# Mutating a nanobody against a Mesotoga cytoplasmic protein

The target is a cytoplasmic protein from unclassified Mesotoga: MERVTVTIEASMEGAVDSFLIRRHGDVESLKEAIVADDFERMGKIAEFMKNEGSCCGFDLISSLGAKLSFAASEKNRLAAEICVDILNWYMTRIRTEIFGEG

The starting nanobody, numbered sequentially along its chain: EVQLVESGGGLVQPGGSLRLSCAASGFSLSDFSTYWVRQAPGKGLEWVATIIPFVGHKYYVDSVKGRFTISRDNAKKSLYLQMNSLRAEDTAVYYCARREYDEESLLSFLPDPLYRGQGTLVTVSS

Predicted starting complex, target first:
């Protein structure tokens, strides 16, 4: 399985783990919103990801959040589903690599 | 290794039908967005249809809506494009593709395919 490697400082490991757990939850919520055709909920989650998604080398999450927020505001189902497809792929492929660990 | 092999092209009269097949290996169709693109003589690549794996929703370029149907069979590892009511302007080499998730293509709406086959020629002519 191909991985997306992100290098983080050892001191940041706990914060990054918590951040990723929350983002996995967001992806599951986005999948639910797609099934329900709930663009308002997609937009709320996307806006949070756009604004809070950049942490410790995960800027792609913020960029996808911005694209998803715009797609949701336009009720563009194809663009929204592509964003969530990419985000789901990314979240399942992230591998963290610790430097400064002993 | 990812491989995609298209087949089913040929010569057909206007109004006719063809079914294109794509044998996919090295990945699961249930895990990746897949799509058809075509290249008419002297033109660039045009996106035709995509299937999104999560819910299985299907999307088409306006010029083929109601005439073409994308589908997949995960057990046979195959992607299909049923083409009905063919027109001269549908003449093209058709490629099946898997969406690439590398950094360069991650933010592209429907990127040019890195993973595609050799293509299959469809000629619609009297």
């Amino acid at each position: 399985m191909e991985r997306v490697t992100v290098t983080i400082e050892a001191s940041m490991e706990g914060a990054v783990d918590s951040f990723l757990i929350r983002r996995h939850g967001d992806v599951e919520s986005l999948k639910e919103a797609i099934v329900a055709d709930d663009f308002e909920r997609m937009g709320k989650i996307a806006e949070f990801m756009k604004n809070e998604g950049s942490c410790c080398g995960f800027d792609l999450i913020s960029s996808l959040g911005a694209k998803l927020s715009f797609a949701a505001s336009e009720k563009n189902r194809l663009a929204a589903e592509i964003c969530v497809d990419i985000l789901n792929w990314y979240m399942t492929r992230i591998r963290t690599e610790i430097f400064g660990e002993g | 290794e990812v491989q995609l092999v298209e087949s089913g092209g040929g010569l057909v009269q206007p109004g006719g039908s063809l079914r294109l097949s794509c044998a996919a290996s090295g990945f699961s169709l249930s895990d990746f967005s897949t799509y058809w693109v075509r290249q008419a003589p002297g033109k660039g690549l045009e996106w035709v249809a995509t299937i999104i794996p999560f819910v299985g929703h299907k999307y088409y370029v306006d010029s083929v809506k109601g005439r073409f149907t994308i589908s997949r069979d995960n057990a046979k590892k195959s992607l299909y494009l049923q083409m009905n009511s063919l027109r001269a302007e549908d003449t093209a080499v058709y490629y099946c593709a898997r969406r690439e998730y590398d950094e360069e293509s991650l933010l592209s709406f429907l990127p040019d395919p890195l993973y595609r086959g050799q293509g299959t020629l469809v000629t619609v002519s009297s």

All structures and effects on binding here are computed, and none has been measured.

## 1. Positions 32, 50, 59 and 107

The first candidate gives the binder arginine in place of Phe32, valine in place of Thr50 and Tyr59, and aspartate in place of Leu107. Phe32 rests on target Trp89, while Tyr59 lies against target Arg77 and Leu78 and hydrogen-bonds to Glu81. Thr50 and Leu107 only graze the target.

Predicted affinity falls, so the starting design remains the baseline. No reliable binding pose emerges. Losing two aromatic contacts may matter, but no mutation is isolated.

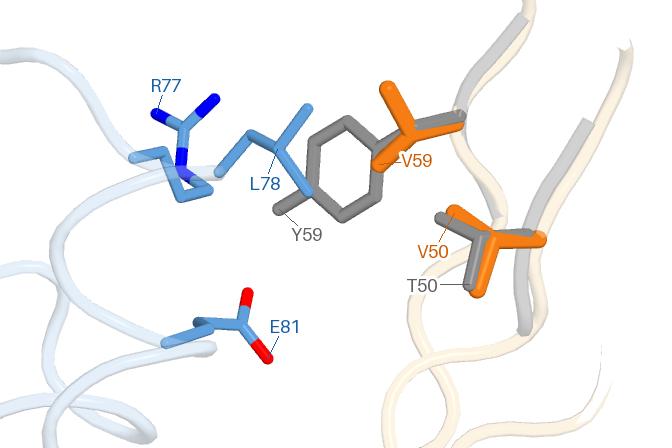
Valine in place of Tyr59 and Thr50, overlaid on the baseline pose, with old side chains gray, new ones orange, and target Arg77, Leu78 and Glu81 blue. Only one of the repeated predictions is pictured each time, with dashes for its possible hydrogen bonds; the text goes by what most predictions agree on, which may be fewer bonds.

## 2. Position 99

CDR3 takes valine in place of Arg99, which leans on target Ile82. Predicted affinity decreases. Val99 makes no lasting target contact, probably because it lacks the reach of arginine's long aliphatic stem.

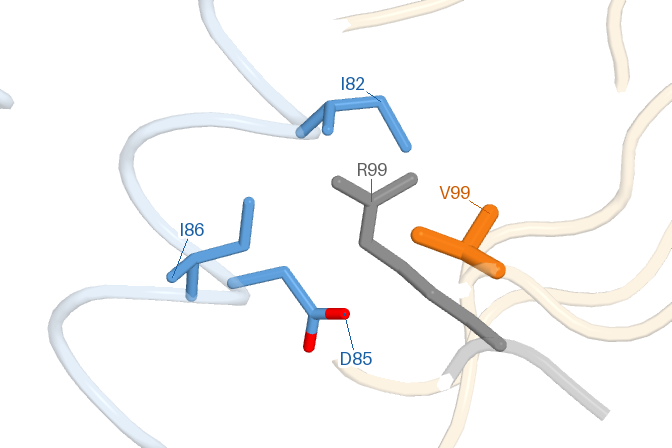
Valine in place of Arg99, near target Ile82, Asp85 and Ile86.

## 3. Position 101

The mutation is aspartate in place of Tyr101, a CDR3 residue that hydrogen-bonds to target Asp85 and covers Asp85, Ile86 and Trp89.

Predicted affinity falls sharply, and the binder cannot be placed with confidence. Aspartate removes the ring and brings a negative charge toward target Asp85, so lost packing and repulsion may both contribute.

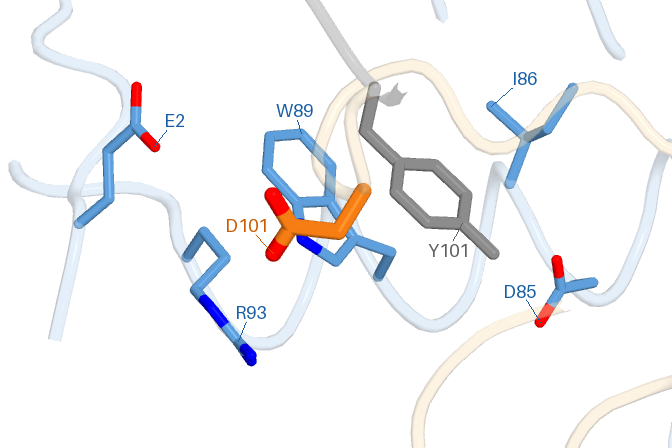
Aspartate in place of Tyr101, overlaid on the baseline pose near target Asp85, Ile86 and Trp89.

## 4. Position 54

CDR2 receives glutamine in place of Phe54, whose ring meets target Lys31 and Ile34. A large decrease in predicted affinity follows, with no dependable pose. A polar amide is probably a poor partner for isoleucine and the hydrocarbon part of lysine.

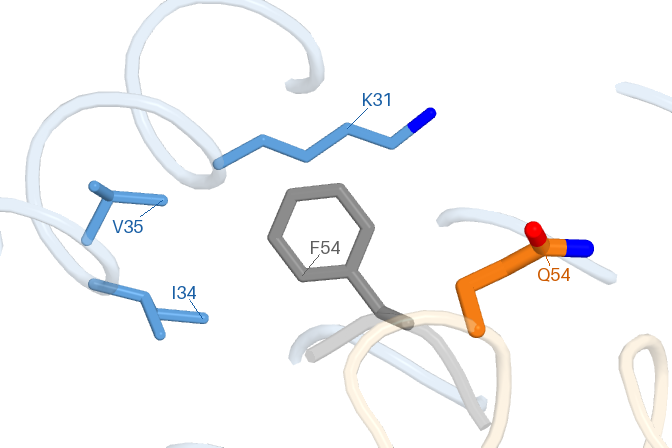
Glutamine in place of Phe54, overlaid on the baseline pose near target Lys31, Ile34 and Val35.

## 5. Position 54

This candidate has glycine in place of Phe54, opposite the same target Lys31 and Ile34. Predicted affinity again falls steeply, and the pose is uncertain. Glycine offers no side chain and may loosen the loop. Together with glutamine, it suggests that the site needs hydrophobic bulk.

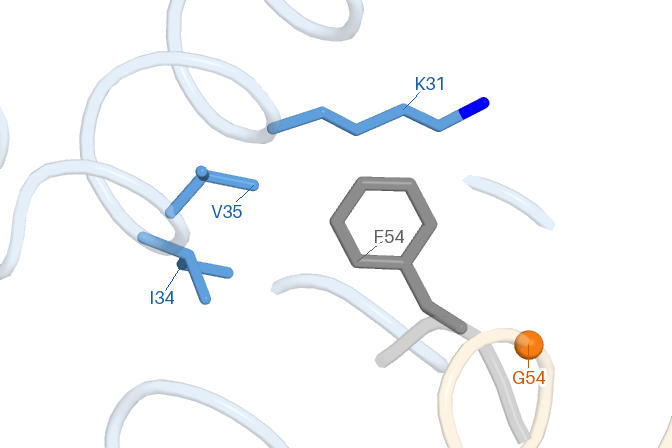
Glycine in place of Phe54, overlaid on the baseline pose near target Lys31, Ile34 and Val35.

## 6. Position 99

Here the binder carries tyrosine in place of Arg99, the neighbor of target Ile82. Predicted affinity decreases.

Tyr99 still meets that isoleucine. Binder Asp31 gains a salt bridge to target Arg93, binder Thr50 settles on target Leu78, and binder Phe109 trades that leucine for target Lys67. These contacts do not clearly explain the decrease.

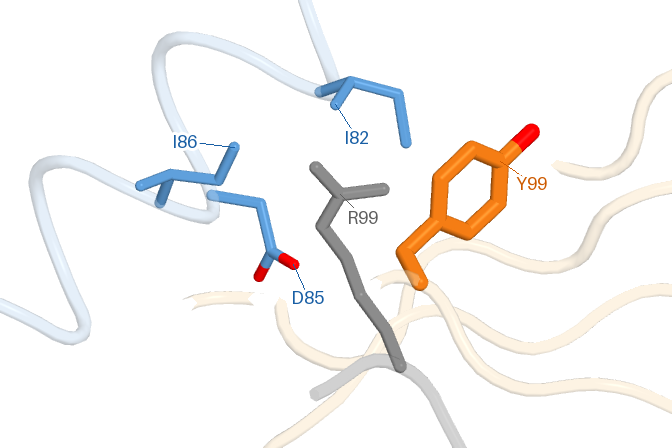
Tyrosine in place of Arg99, near target Ile82, Asp85 and Ile86.

## 7. Positions 33, 53, 59 and 109

The mutations are tyrosine in place of Ser33 and Phe109, aspartate in place of Pro53, and tryptophan in place of Tyr59. Ser33 hydrogen-bonds to target Asp85, which Pro53 also touches. Tyr59 spans target Arg77, Leu78 and Glu81, and Phe109 covers target Leu78 and Ile82.

Predicted affinity decreases greatly, leaving no trustworthy pose. Crowding by larger side chains and repulsion from target Asp85 are both plausible causes.

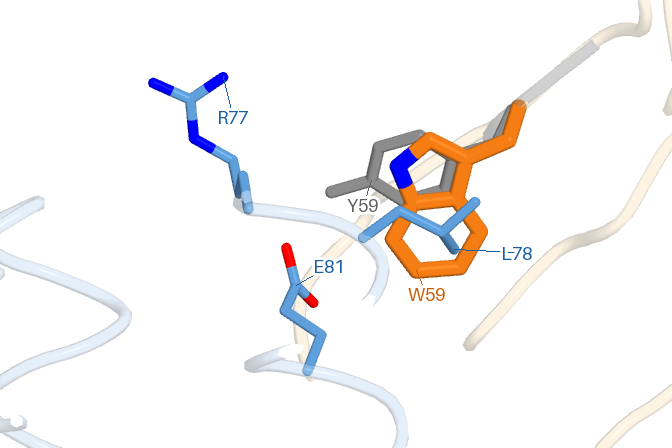
Tryptophan in place of Tyr59, overlaid on the baseline pose near target Arg77, Leu78 and Glu81.

## 8. Positions 59, 99, 101 and 109

This candidate combines phenylalanine in place of Tyr59 and Tyr101, lysine in place of Arg99, and tyrosine in place of Phe109. The original tyrosines hydrogen-bond to target Glu81 and Asp85, while Arg99 and Phe109 share target Ile82.

Predicted affinity falls far below the baseline, and the new contacts are unresolved. Although each swap is conservative, together they remove both hydroxyls that bond to the target's acids and add one beside a nonpolar patch, which may explain the loss.

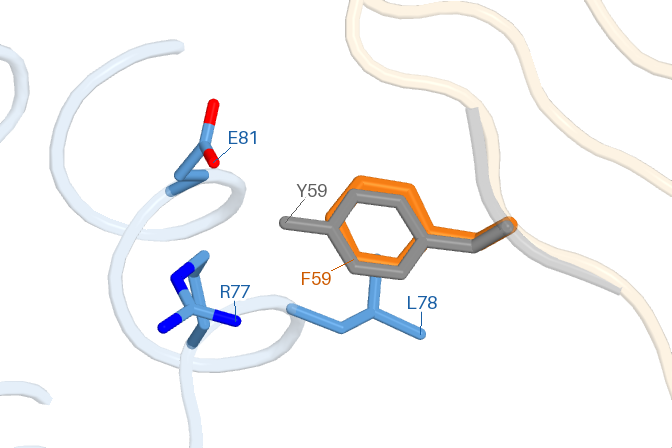
Phenylalanine in place of Tyr59, overlaid on the baseline pose near target Arg77, Leu78 and Glu81.

## 9. Positions 50, 59, 99 and 106

The binder takes valine in place of Thr50 and Leu106, and phenylalanine in place of Tyr59 and Arg99. Thr50 brushes target Leu78, Tyr59 bonds to target Glu81, and Arg99 and Leu106 touch target Ile82 and Ile86, respectively.

Predicted affinity is essentially unchanged, and the baseline stays. Phe59 keeps its packing without the hydrogen bond, Phe99 reaches target Ile82 and Ile86, and Val106 meets target Lys67 and Cys83. Added nonpolar contact may offset the missing bond.

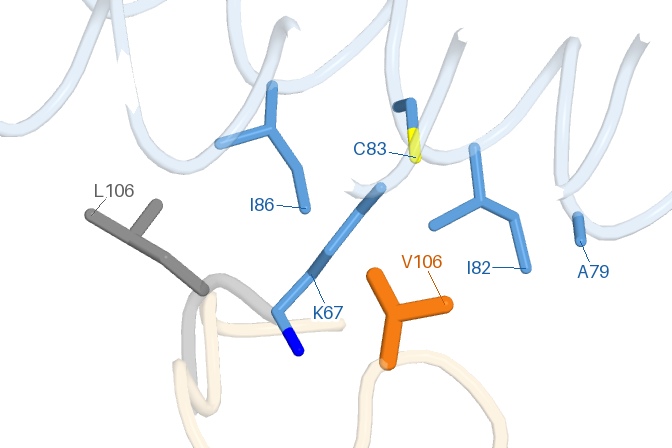
Valine in place of Leu106, with the old binder overlaid on the new pose, near target Lys67, Cys83 and Ile86.

## 10. Positions 58, 102, 106 and 107

The mutations are isoleucine in place of Lys58, threonine in place of Asp102, valine in place of Leu106, and tryptophan in place of Leu107. Lys58 and Asp102 have no stable target partner, Leu106 touches target Ile86, and Leu107 grazes target Lys67.

Predicted affinity rises, and all four mutations enter the baseline. Trp107 lies against target Lys67 and Phe70, and Val106 against target Lys67, Ile82 and Cys83. Thr102 skims target Ile86, while Ile58 remains unengaged. The broad indole ring is a plausible contributor, though it is not tested alone.

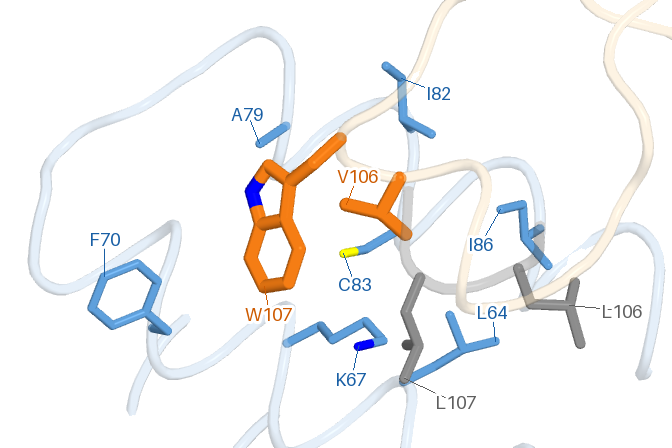
Valine in place of Leu106 and tryptophan in place of Leu107, with the old binder overlaid on the new pose, near target Lys67, Phe70 and Cys83.

## 11. Positions 33, 54, 55 and 101

This candidate has asparagine in place of Ser33, histidine in place of Phe54, tryptophan in place of Val55, and phenylalanine in place of Tyr101. In the baseline, Ser33 brushes target Asp85 and Tyr101 bonds to it. Phe54 contacts target Lys31, Ile34, Val84 and Asp85, and Val55 meets target Val35.

Predicted affinity falls steeply, with no credible pose. Greater polarity at 54, bulk at 55 or the missing hydroxyl at 101 could be responsible.

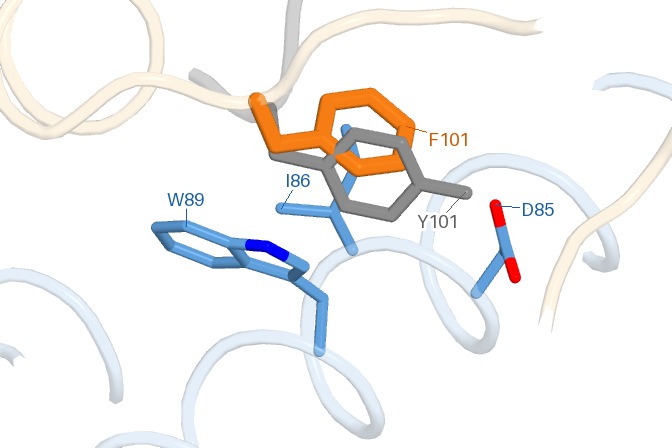
Phenylalanine in place of Tyr101, near target Asp85, Ile86 and Trp89.

## 12. Position 32

CDR1 receives tyrosine in place of Phe32, which rests on target Trp89. Predicted affinity holds about level, and the mutation is not kept. Tyr32 makes the same contact, suggesting that the hydroxyl adds little.

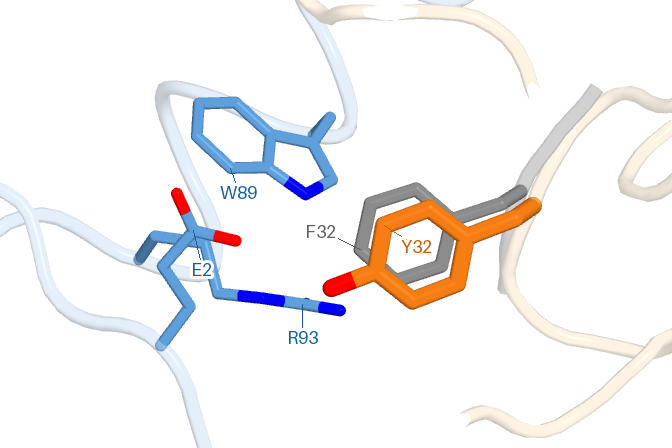
Tyrosine in place of Phe32, near target Glu2, Trp89 and Arg93.

## 13. Positions 59, 99, 106 and 107

The binder carries asparagine in place of Tyr59, methionine in place of Arg99, aspartate in place of Val106, and phenylalanine in place of Trp107. Tyr59 engages target Arg77, Leu78 and Glu81, while the other three together cover target Lys67, Phe70, Ile82 and Cys83.

The decrease in predicted affinity is large, and the binding geometry is uncertain. Reduced aromatic surface and a charge beside target Ile82 may both be costly.

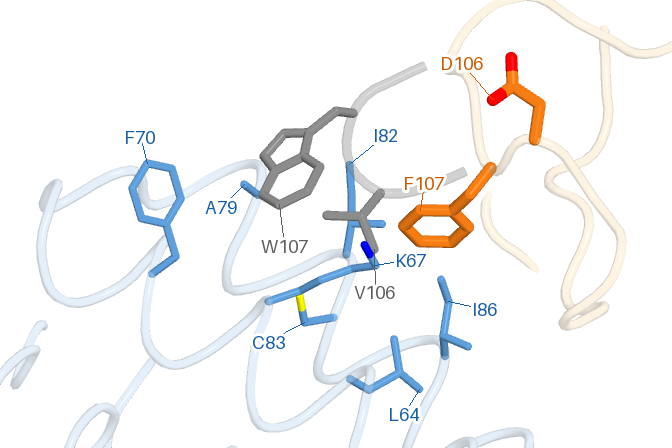
Phenylalanine in place of Trp107 and aspartate in place of Val106, overlaid on the baseline pose near target Lys67, Phe70 and Ile82.

## 14. Positions 53, 57, 101 and 107

The mutations are lysine in place of Pro53, tryptophan in place of His57, leucine in place of Tyr101, and glutamine in place of Trp107. Pro53 and Tyr101 contact target Asp85, His57 hydrogen-bonds to target Glu81, and Trp107 covers target Lys67 and Phe70.

Predicted affinity decreases sharply, and no reliable pose is found. The combination probably disrupts hydrogen bonds to both acids along with CDR3's aromatic packing.

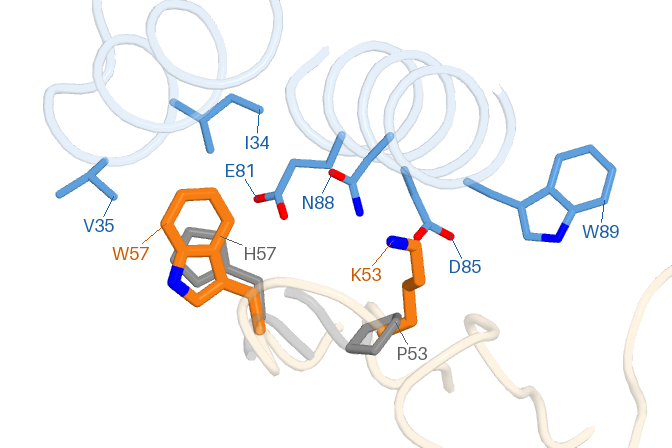
Tryptophan in place of His57 and lysine in place of Pro53, overlaid on the baseline pose near target Glu81 and Asp85.

## 15. Position 54

CDR2 takes leucine in place of Phe54, which contacts target Lys31, Ile34, Val84 and Asp85. Predicted affinity increases, and this candidate becomes the baseline.

Leu54 exchanges target Ile34 for Asn88 and keeps the other partners. Unlike glutamine or glycine, leucine preserves hydrophobic bulk, and its branched shape may fit between the helices better than a flat ring.

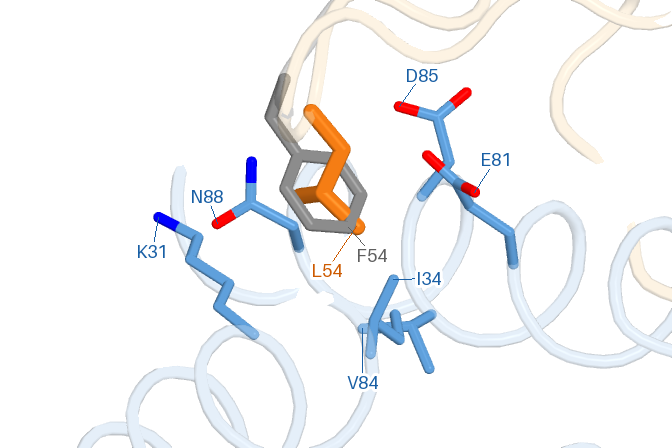
Leucine in place of Phe54, near target Lys31, Val84, Asp85 and Asn88.

## 16. Position 31

This candidate has glutamate in place of Asp31, which has no consistent target contact. Predicted affinity stays about the same, so Asp31 is retained.

Glu31 forms a salt bridge with target Arg93, while binder His57 loses a hydrogen bond to target Arg77. The changes may cancel, or the bridge may be worth little in competition with water.

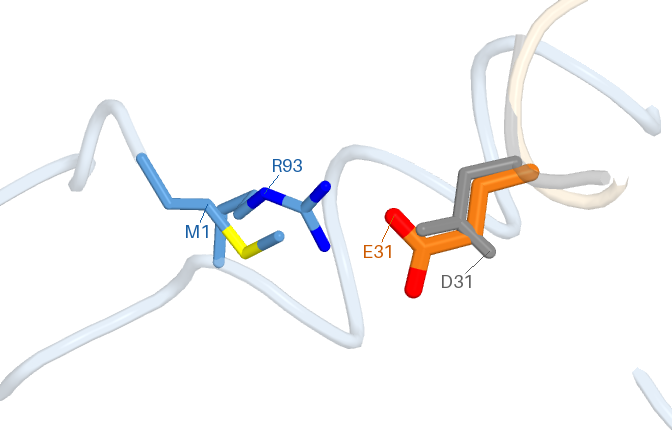
Glutamate in place of Asp31, near target Met1 and Arg93.

## 17. Position 106

The mutation is glutamate in place of Val106, now lying against target Lys67 and Cys83. Predicted affinity falls.

Glu106 forms a salt bridge with target Lys67 and touches Ile86, but binder Trp107 loses target Phe70 and binder Phe109 loses target Ile82. The charge pair apparently cannot repay the lost hydrophobic packing.

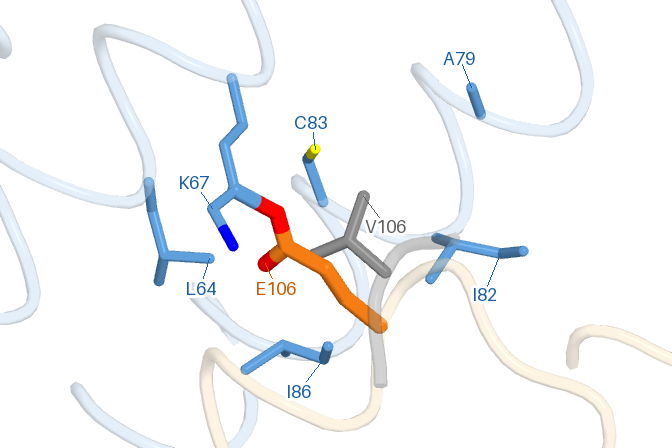
Glutamate in place of Val106, near target Lys67, Cys83 and Ile86.

## 18. Positions 54, 99, 103 and 107

The binder takes isoleucine in place of Leu54 and Glu103, alanine in place of Arg99, and leucine in place of Trp107. Leu54 sits among target Lys31, Val84, Asp85 and Asn88, and Arg99 touches target Ile82. Glu103 hydrogen-bonds to target Ser63 and meets Leu60 and Lys67, while Trp107 covers target Lys67 and Phe70.

Predicted affinity falls a long way. Ile54 keeps most of its partners, but Ala99 has none, Ile103 only grazes target Val4, and Leu107 shifts to target Leu60. Binder Phe32 also leaves target Trp89, suggesting a wider rearrangement that cannot be assigned to one mutation.

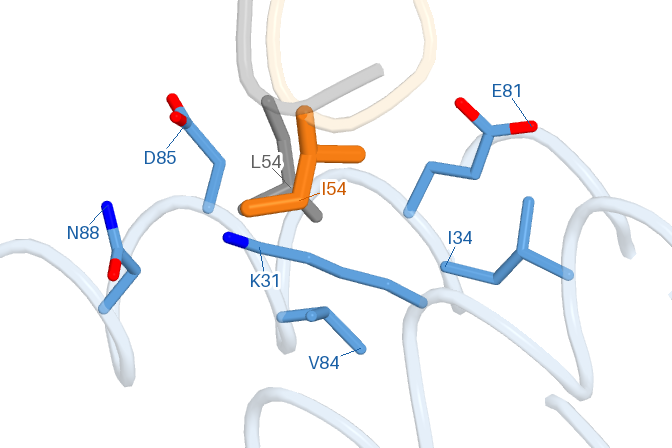
Isoleucine in place of Leu54, near target Lys31, Val84 and Asn88.

## What the predictions favor

Candidate 15 is the best design overall: EVQLVESGGGLVQPGGSLRLSCAASGFSLSDFSTYWVRQAPGKGLEWVATIIPLVGHIYYVDSVKGRFTISRDNAKKSLYLQMNSLRAEDTAVYYCARREYTEESVWSFLPDPLYRGQGTLVTVSS

It carries Leu54, Ile58, Thr102, Val106 and Trp107. Its predicted affinity is far above the starting design's, with moderate confidence in the modelled interface.

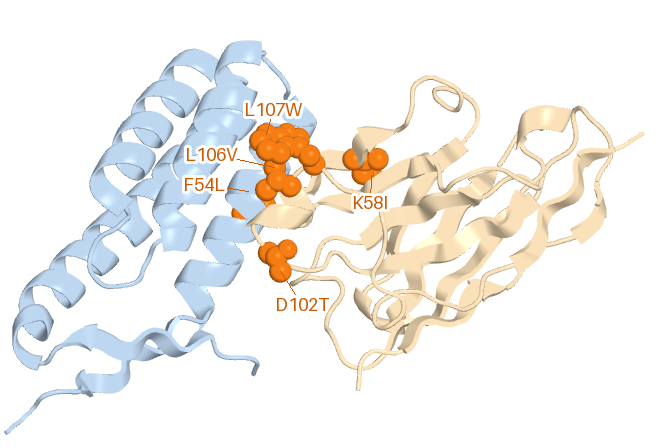
The final complex, with the target pale blue, the binder pale orange, and side chains that differ from the start as orange spheres.

The predictions favor a binder that follows the target helix from Arg77 to Trp89, pairing its acids with hydrogen-bond donors: binder His57 and Tyr59 for target Glu81, and binder Ser33 and Tyr101 for target Asp85. Binder Trp47, Phe109 and the long stem of Arg99 cover the patch formed by target Leu78 and Ile82, while phenylalanine or tyrosine at binder position 32 suits target Trp89.

On one flank, binder position 54 calls for a hydrophobic side chain, with leucine the best tried. On the other, the favored arrangement has Glu103 bonding to target Ser63, compact Val106 against target Cys83, and broad Trp107 over target Lys67 and Phe70, although the last two arrive within a group of mutations.

The predictions disfavor glutamine or glycine at binder position 54, valine or tyrosine at 99, and acids at 101 or 106. New salt bridges bring no predicted gain here, so preserving the packing and existing hydrogen bonds comes first.